# Side-chain edits in a minibinder against YggL

Target, the 50S ribosome-binding protein YggL from Alistipes (possibly one domain of it): MKKRLRKKLHKGEFKELGFNLEFYYTGDYKANEEFFFQFFDRYDKFLSNLNIECIGGIGDYFSGFVTYIGRGTVTPEQRQNVIDWLEKQPEVTNITAGPLRDVWYDWD

Starting minibinder, 69 residues: QNLFPFPPREVLAQDSAEEALAIMDKALDEAVERSIKEGDSEEKIAFIIKRYYRNKERIDRFFRKKKAM

Backbone model:
Amino acid sequence: MKKRLRKKLHKGEFKELGFNLEFYYTGDYKANEEFFFQFFDRYDKFLSNLNIECIGGIGDYFSGFVTYIGRGTVTPEQRQNVIDWLEKQPEVTNITAGPLRDVWYDWD
Amino acid sequence: QNLFPFPPREVLAQDSAEEALAIMDKALDEAVERSIKEGDSEEKIAFIIKRYYRNKERIDRFFRKKKAM
């Protein structure tokens, strides 16, 4: 397959990858809602600094999909950076990071 | 306690942003209704709504990326 077609179809070196991410929030958000809100602002800022974002819900259990902002891919280094950052957070436990998967072709 | 349950696999598997957002709109309505019923603070409800709009922007970008193919 020619390079121009690989780029158009997001294949080969132009694959765009993301990963599923799950974790639990162990803080008592009922006792301190502001601390809970501040955690998610900190989390969103961390991802944005890597030019990645997580599409997901909020609560005691978090399930989402981490993807690159704009054209580009999430890398194995970025995936590990997210895991490492979450492991350092006292409010986070039971982190599950899925394998990198193609956002165009490997959905589900 | 899931304040705003977001089923990422179901939402992101849709054919369009419009279909994905319909699922999220239903999830938002249910989350807000549950919070009101449970007597949650106005600040908590506002946070849920703020998270919904952040997710809406992310979903729009995700599907715009796919449509550029």

The site spans a target strand (E53 to G57) and adjoining I58, a helix bearing F36, F37, F40 and D44, and a loop containing W104 and W107. The binder meets it with its N-terminal loop, helix 1, helix 3 and tail. All structures and binding outcomes here are computed, not measured.

Each design edits the running best, initially the starting sequence. Edited positions always belong to the binder.

## 1. F47Y, N55Y, F62N

In helix 3, F47 contacts target F36, F37 and I58, N55 hydrogen-bonds to target G56, and F62 meets target I55 and W107. What follows from replacing all three?

Result: Predicted binding is reduced. The binder cannot be placed reliably, so contacts cannot identify the responsible edit.

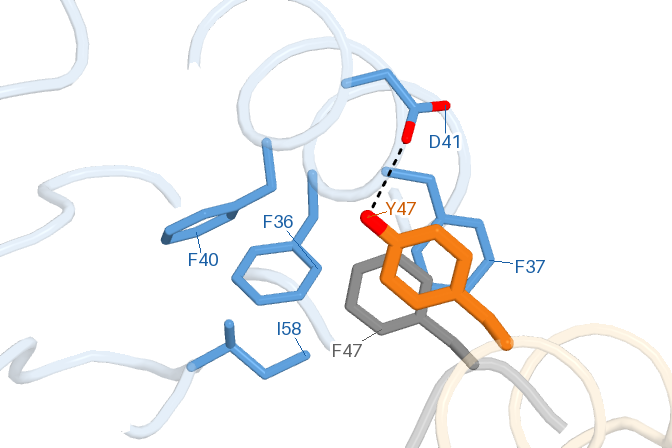
F47Y near target F36, F37 and I58, with the old side chain gray, the new orange and target residues blue. Here and below, any dashes link polar atoms that lie close in one sampled model; the discussion ignores those that don't recur across predictions.

## 2. R51F

R51 in helix 3 forms a salt bridge with target D44 and touches I58. How does phenylalanine compare?

Result: The edit is predicted to be neutral. The ring lies against target F40, G56 and I58, perhaps offsetting the lost charge pair.

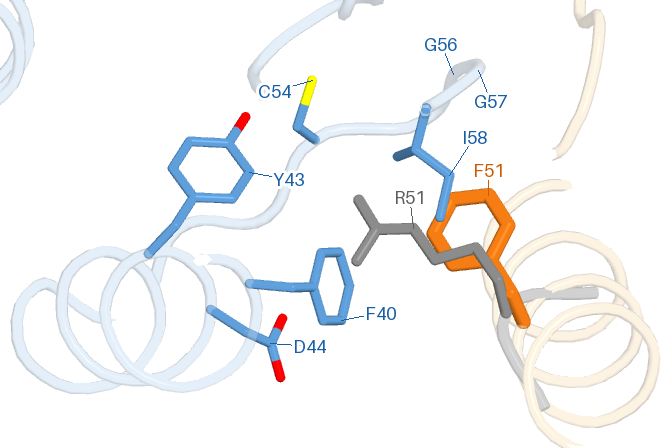
R51F near target F40, D44 and I58.

## 3. F6D, F47L

Loop residue F6 covers target I55 to G57, while F47 meets target F36, F37 and I58. What if both rings go?

Result: Predicted binding is essentially unchanged. D6 hydrogen-bonds to the target backbone at G57 and S63, and L47 retains target F37. The new bonds may compensate for lost packing.

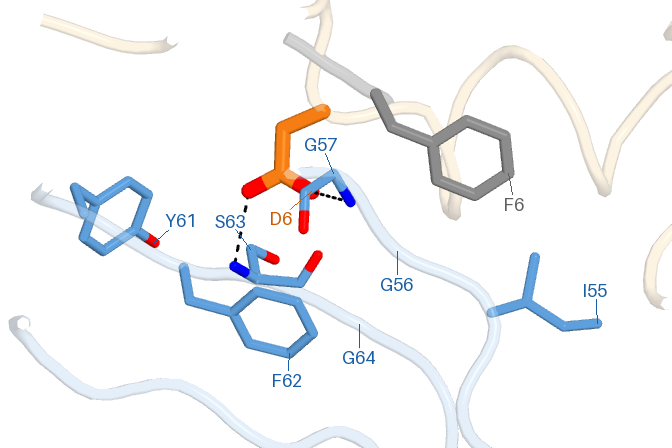
F6D near target I55, G57 and S63.

## 4. F6Y

Does adding a hydroxyl to F6, over target I55 to G57, matter?

Result: The modelled interaction stays about level. Y6 makes no lasting contact, suggesting that this ring's packing is dispensable.

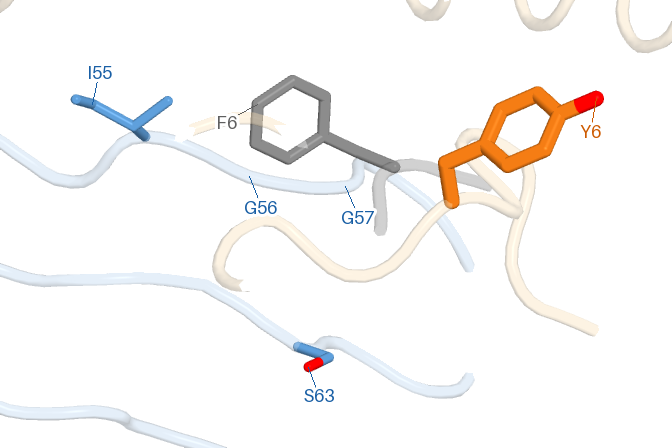
F6Y near target I55, G56 and G57.

## 5. Q1Y, F4T, I48W

In the N-terminal loop, Q1 hydrogen-bonds to target Y29 and D60, and F4 pairs backbones with target I58, which I48 in helix 3 grazes. How do these replacements fare?

Result: Together they are predicted to be neutral. Y1 and T4 make scant contact and binder L3 loosens, but W48 settles on target I58 and G59, possibly compensating.

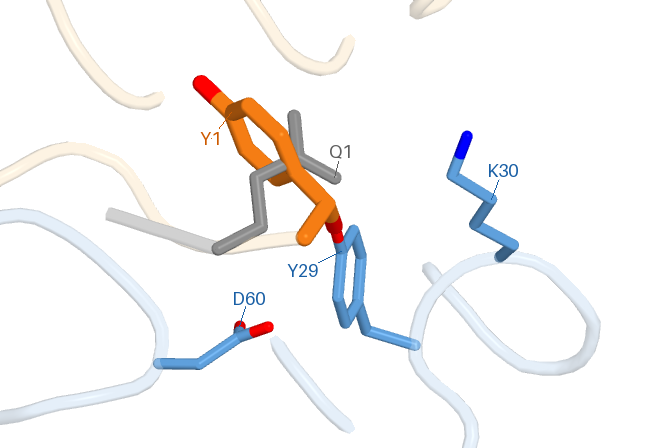
Q1Y near target Y29, K30 and D60.

## 6. Q1H, R58Q, K67A

Q1 bonds to target Y29 and D60. In helix 3, R58 pairs with target D44 and contacts E53 to I55, while K67 has no steady partner. What do these edits do?

Result: Predicted binding is about the same. H1 bonds to target Y29 and A67 stays free. Q58 keeps the strand contacts, so the salt bridge appears expendable.

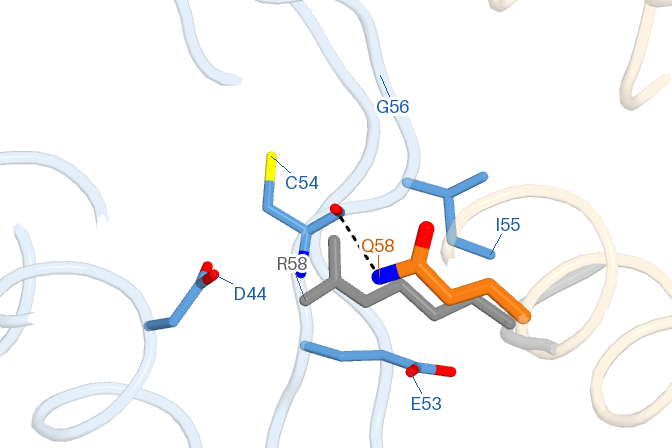
R58Q near target D44, E53 and I55.

## 7. A13S

A13 in helix 1 brushes target W107. Does serine make a difference?

Result: It is predicted to be neutral. S13 has no stable contact, and there was probably little to lose.

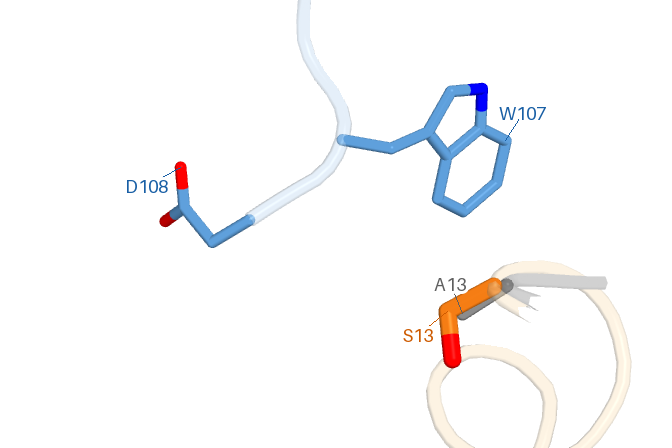
A13S near target W107 and D108.

## 8. N2F, F6W, R58M

Loop residue N2 touches target Y61, F6 covers target I55 to G57, and R58 contacts target D44 and E53 to I55. What does this hydrophobic set do?

Result: Predicted binding is effectively unchanged. F2 skims the target, W6 reaches target S63, and M58 stays on target E53 to I55, apparently an even exchange.

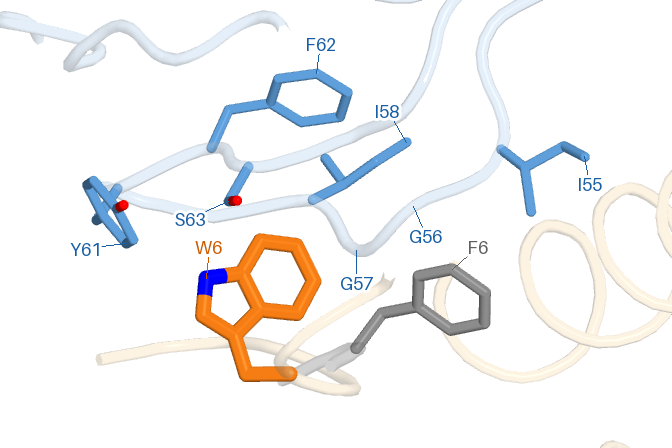
F6W near target G56, G57 and S63.

## 9. R58F

What if a ring replaces R58, with its salt bridge to target D44 and contacts along E53 to I55?

Result: The modelled interaction gets much stronger, and this becomes the running best. F58 rests on target I55 and T67, while binder R9 and A13 gain target W107. Since designs with glutamine or methionine here were neutral, the flat, rigid ring probably matters more than removing charge.

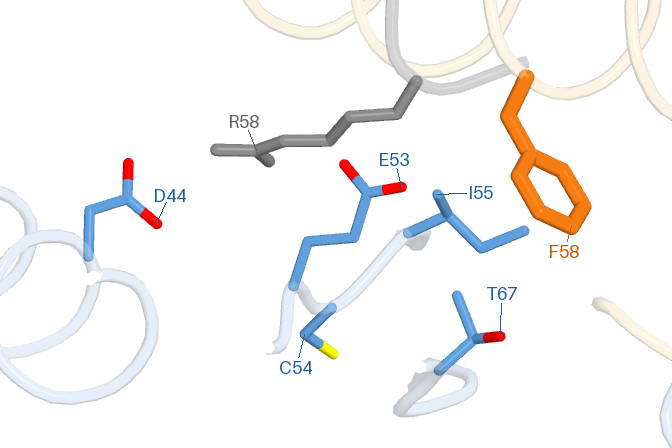
R58F near target D44, I55 and T67.

## 10. M69Q

The tail residue M69 nestles against target L9, H10, W104 and Y105. How does similarly sized glutamine compare?

Result: This is a far poorer predicted binder. Q69 only grazes the patch, and binder K66 loses its hydrogen bond to target W104. A polar amide likely suits this largely nonpolar surface badly.

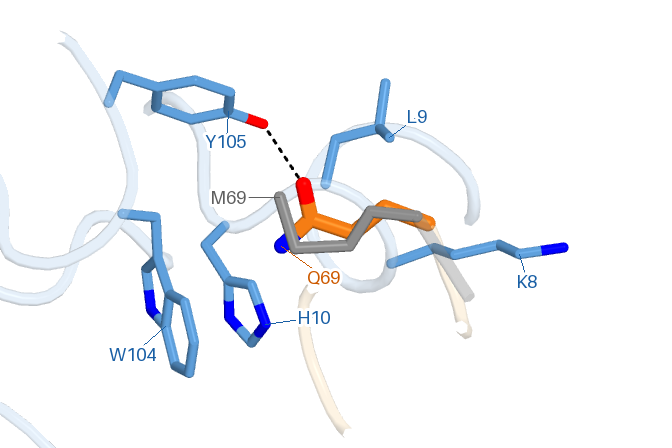
M69Q near target L9, H10, W104 and Y105.

## 11. F47N

F47 now sits among target F36, F37, F40 and I58. What happens with asparagine?

Result: Predicted binding is sharply reduced, and no reliable placement emerges. A small polar residue presumably cannot cover this hydrophobic cluster, whereas nonpolar leucine was tolerated in design 3.

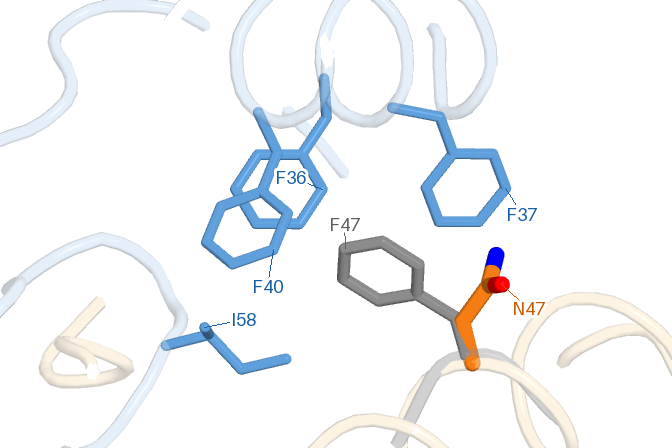
F47N overlaid on the earlier design's pose, near target F36, F37, F40 and I58.

## 12. K44L, K65Q

At opposite ends of helix 3, K44 touches target Y29 and K65 touches target W104. What comes of replacing both lysines?

Result: The modelled interface improves, and both edits carry forward. L44 adds target F36 and F37, while Q65 keeps target W104. Leucine's fit against aromatic rings is a plausible cause, though neither edit is tested alone.

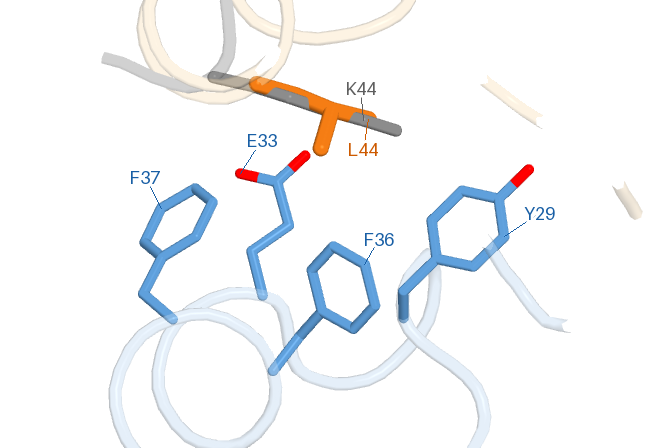
K44L near target Y29, F36 and F37.

## 13. L3N

Loop residue L3 lies against target Y29, F36, I58 and G59, pairing backbones with I58. How does asparagine fare?

Result: The modelled interaction gets weaker. N3 keeps the backbone pairing and hydrogen-bonds to target Y29, which seemingly cannot repay the lost hydrophobic packing.

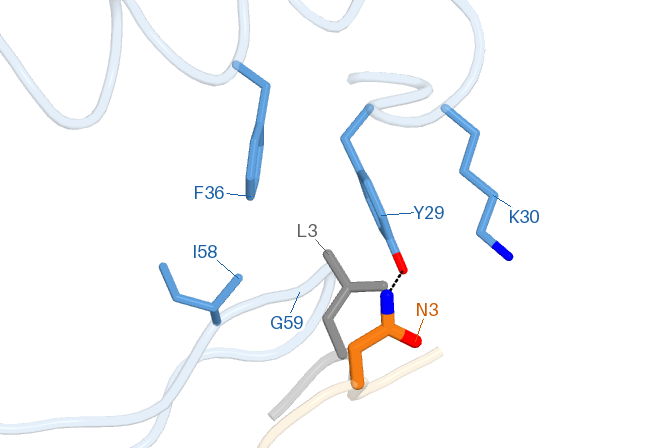
L3N near target Y29, F36 and I58.

## 14. Q65K, M69Q

Q65 touches target W104, and M69 meets target L9, H10, W104 and Y105. What if lysine returns alongside a glutamine tail?

Result: The pair is predicted to be strongly deleterious. K65 retains target W104, but Q69 hardly engages. Design 10 suggests that M69Q is enough to explain the drop.

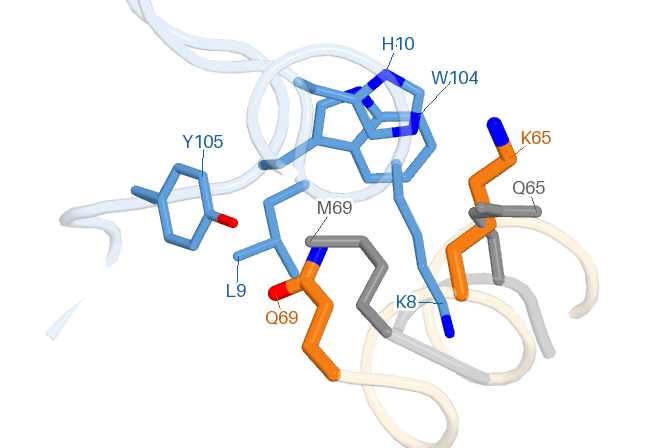
M69Q and Q65K near target L9, H10, W104 and Y105.

## 15. R9N

R9 in helix 1 packs against and hydrogen-bonds to target W107, close to the target's like-charged R101. Does removing its charge matter?

Result: Predicted binding is about unchanged. N9 keeps target W107 and bonds to target N20. Relief from repulsion may be balanced by lost backbone hydrogen bonds.

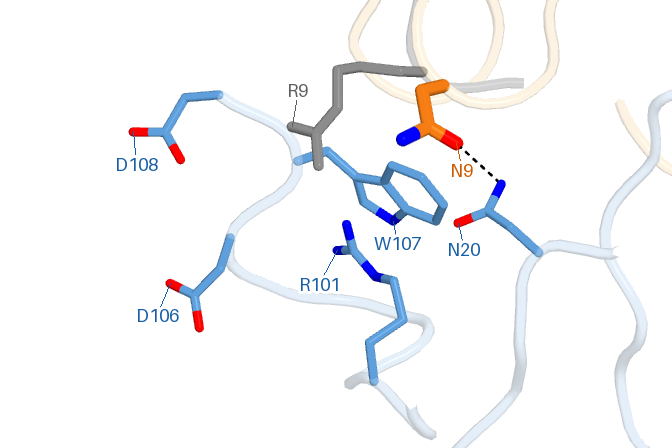
R9N near target N20, R101 and W107.

## 16. A13L, E38D, K66E

A13 touches target W107, E38 in helix 2 pairs with target K30, and K66 in helix 3 packs against and hydrogen-bonds to target W104. What is the combined effect?

Result: The modelled interface deteriorates greatly. L13 adds target D108 and D38 keeps the salt bridge, but E66 nearly loses target W104. K66E is the likeliest cause, although it is not isolated.

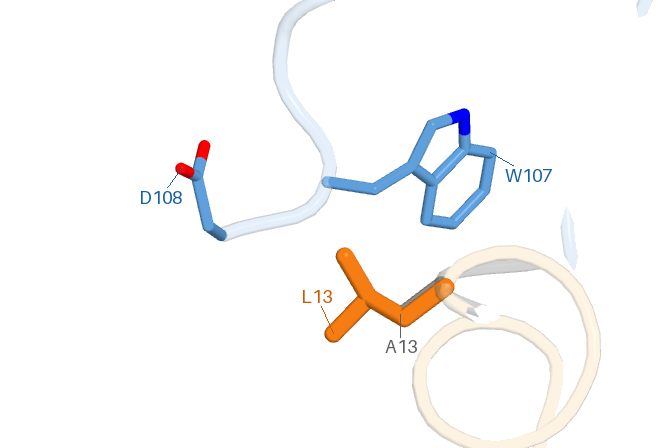
A13L near target W107 and D108.

## 17. F62M

F62 now rests on target V103 and W104. How does methionine compare?

Result: This is a poorer predicted binder. M62 touches the same residues, and the hydrogen bond that binder K66 loses also vanishes in neutral design 15, so contacts explain little. A ring may fit the tryptophan better.

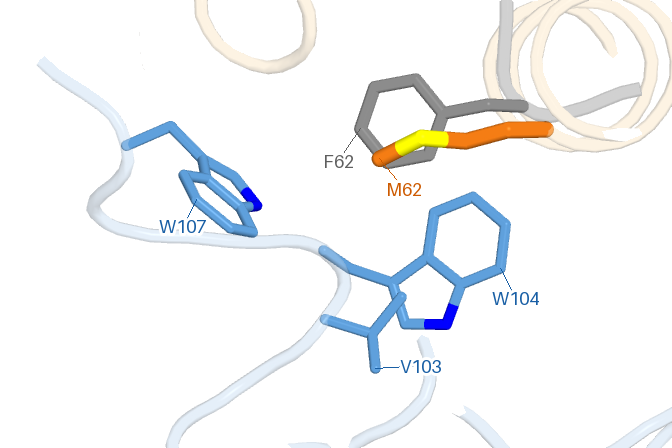
F62M near target V103, W104 and W107.

## 18. P5N, R9N, R51F

Loop residue P5 skims target G57, R9 contacts target W107, and R51 meets target C54, G56 and I58. What do these edits yield together?

Result: They are predicted to be neutral. N5 stays peripheral, N9 bonds to target N20, and F51 adds target F40 and G57. Packing may again substitute for a polar contact.

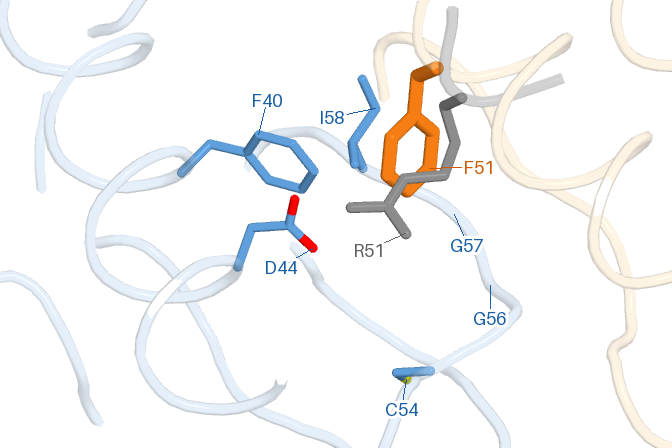
R51F near target F40, G56, G57 and I58.

## 19. P5Y, R9N, N55L

P5 skims target G57, R9 contacts target W107, and N55 hydrogen-bonds to the backbone of target G56. How does this combination fare?

Result: Predicted binding is improved, and all three edits join the running best. Y5 stays peripheral, N9 bonds to target N20, and L55 packs against target I55. Binder R51 gains target F40 and a salt bridge to E53. With R9N neutral alone, leucine's nonpolar contact is a plausible but unproven explanation.

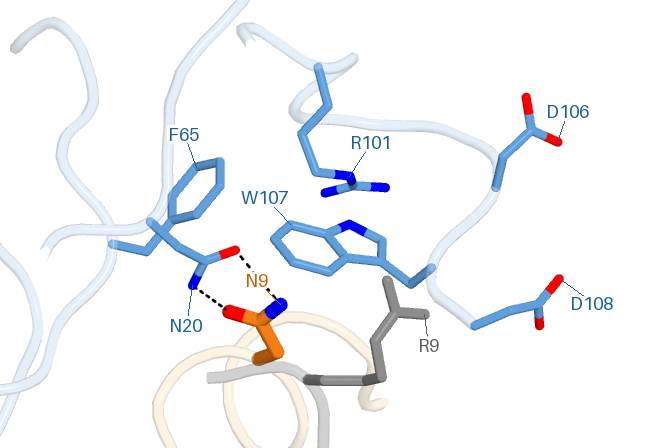
R9N near target N20, R101 and W107.

## What the target wants

Design 19 is the overall best and a far better predicted binder than the start. It carries P5Y, R9N, K44L, N55L, R58F and K65Q.

Final sequence: QNLFYFPPNEVLAQDSAEEALAIMDKALDEAVERSIKEGDSEELIAFIIKRYYRLKEFIDRFFRQKKAM

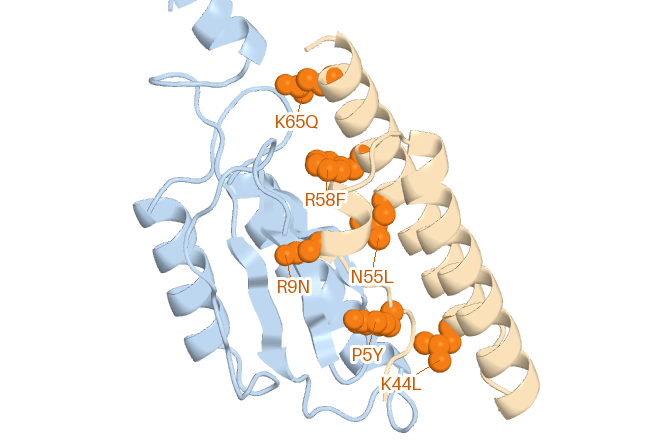
The final complex, with the target pale blue, the binder pale orange and side chains that differ from the start as orange spheres.

The predictions favor nonpolar coverage of three target patches. Target I55 and T67 suit phenylalanine at binder position 58. The cluster of target Y29, F36, F37, F40 and I58 suits hydrophobic residues at 3 and 47. The surface around target W104 suits an aromatic ring at 62 and methionine at 69. Leucines at 44 and 55 and lysine at 66 also appear favorable, on evidence from combined edits only.

Binder positions 6 and 51 tolerate quite different side chains, and the individual salt bridges to target D44 seem dispensable. The predictions argue against polar amides at 3, 47 and 69, losing the ring at 62 and, less certainly, a negative charge at 66.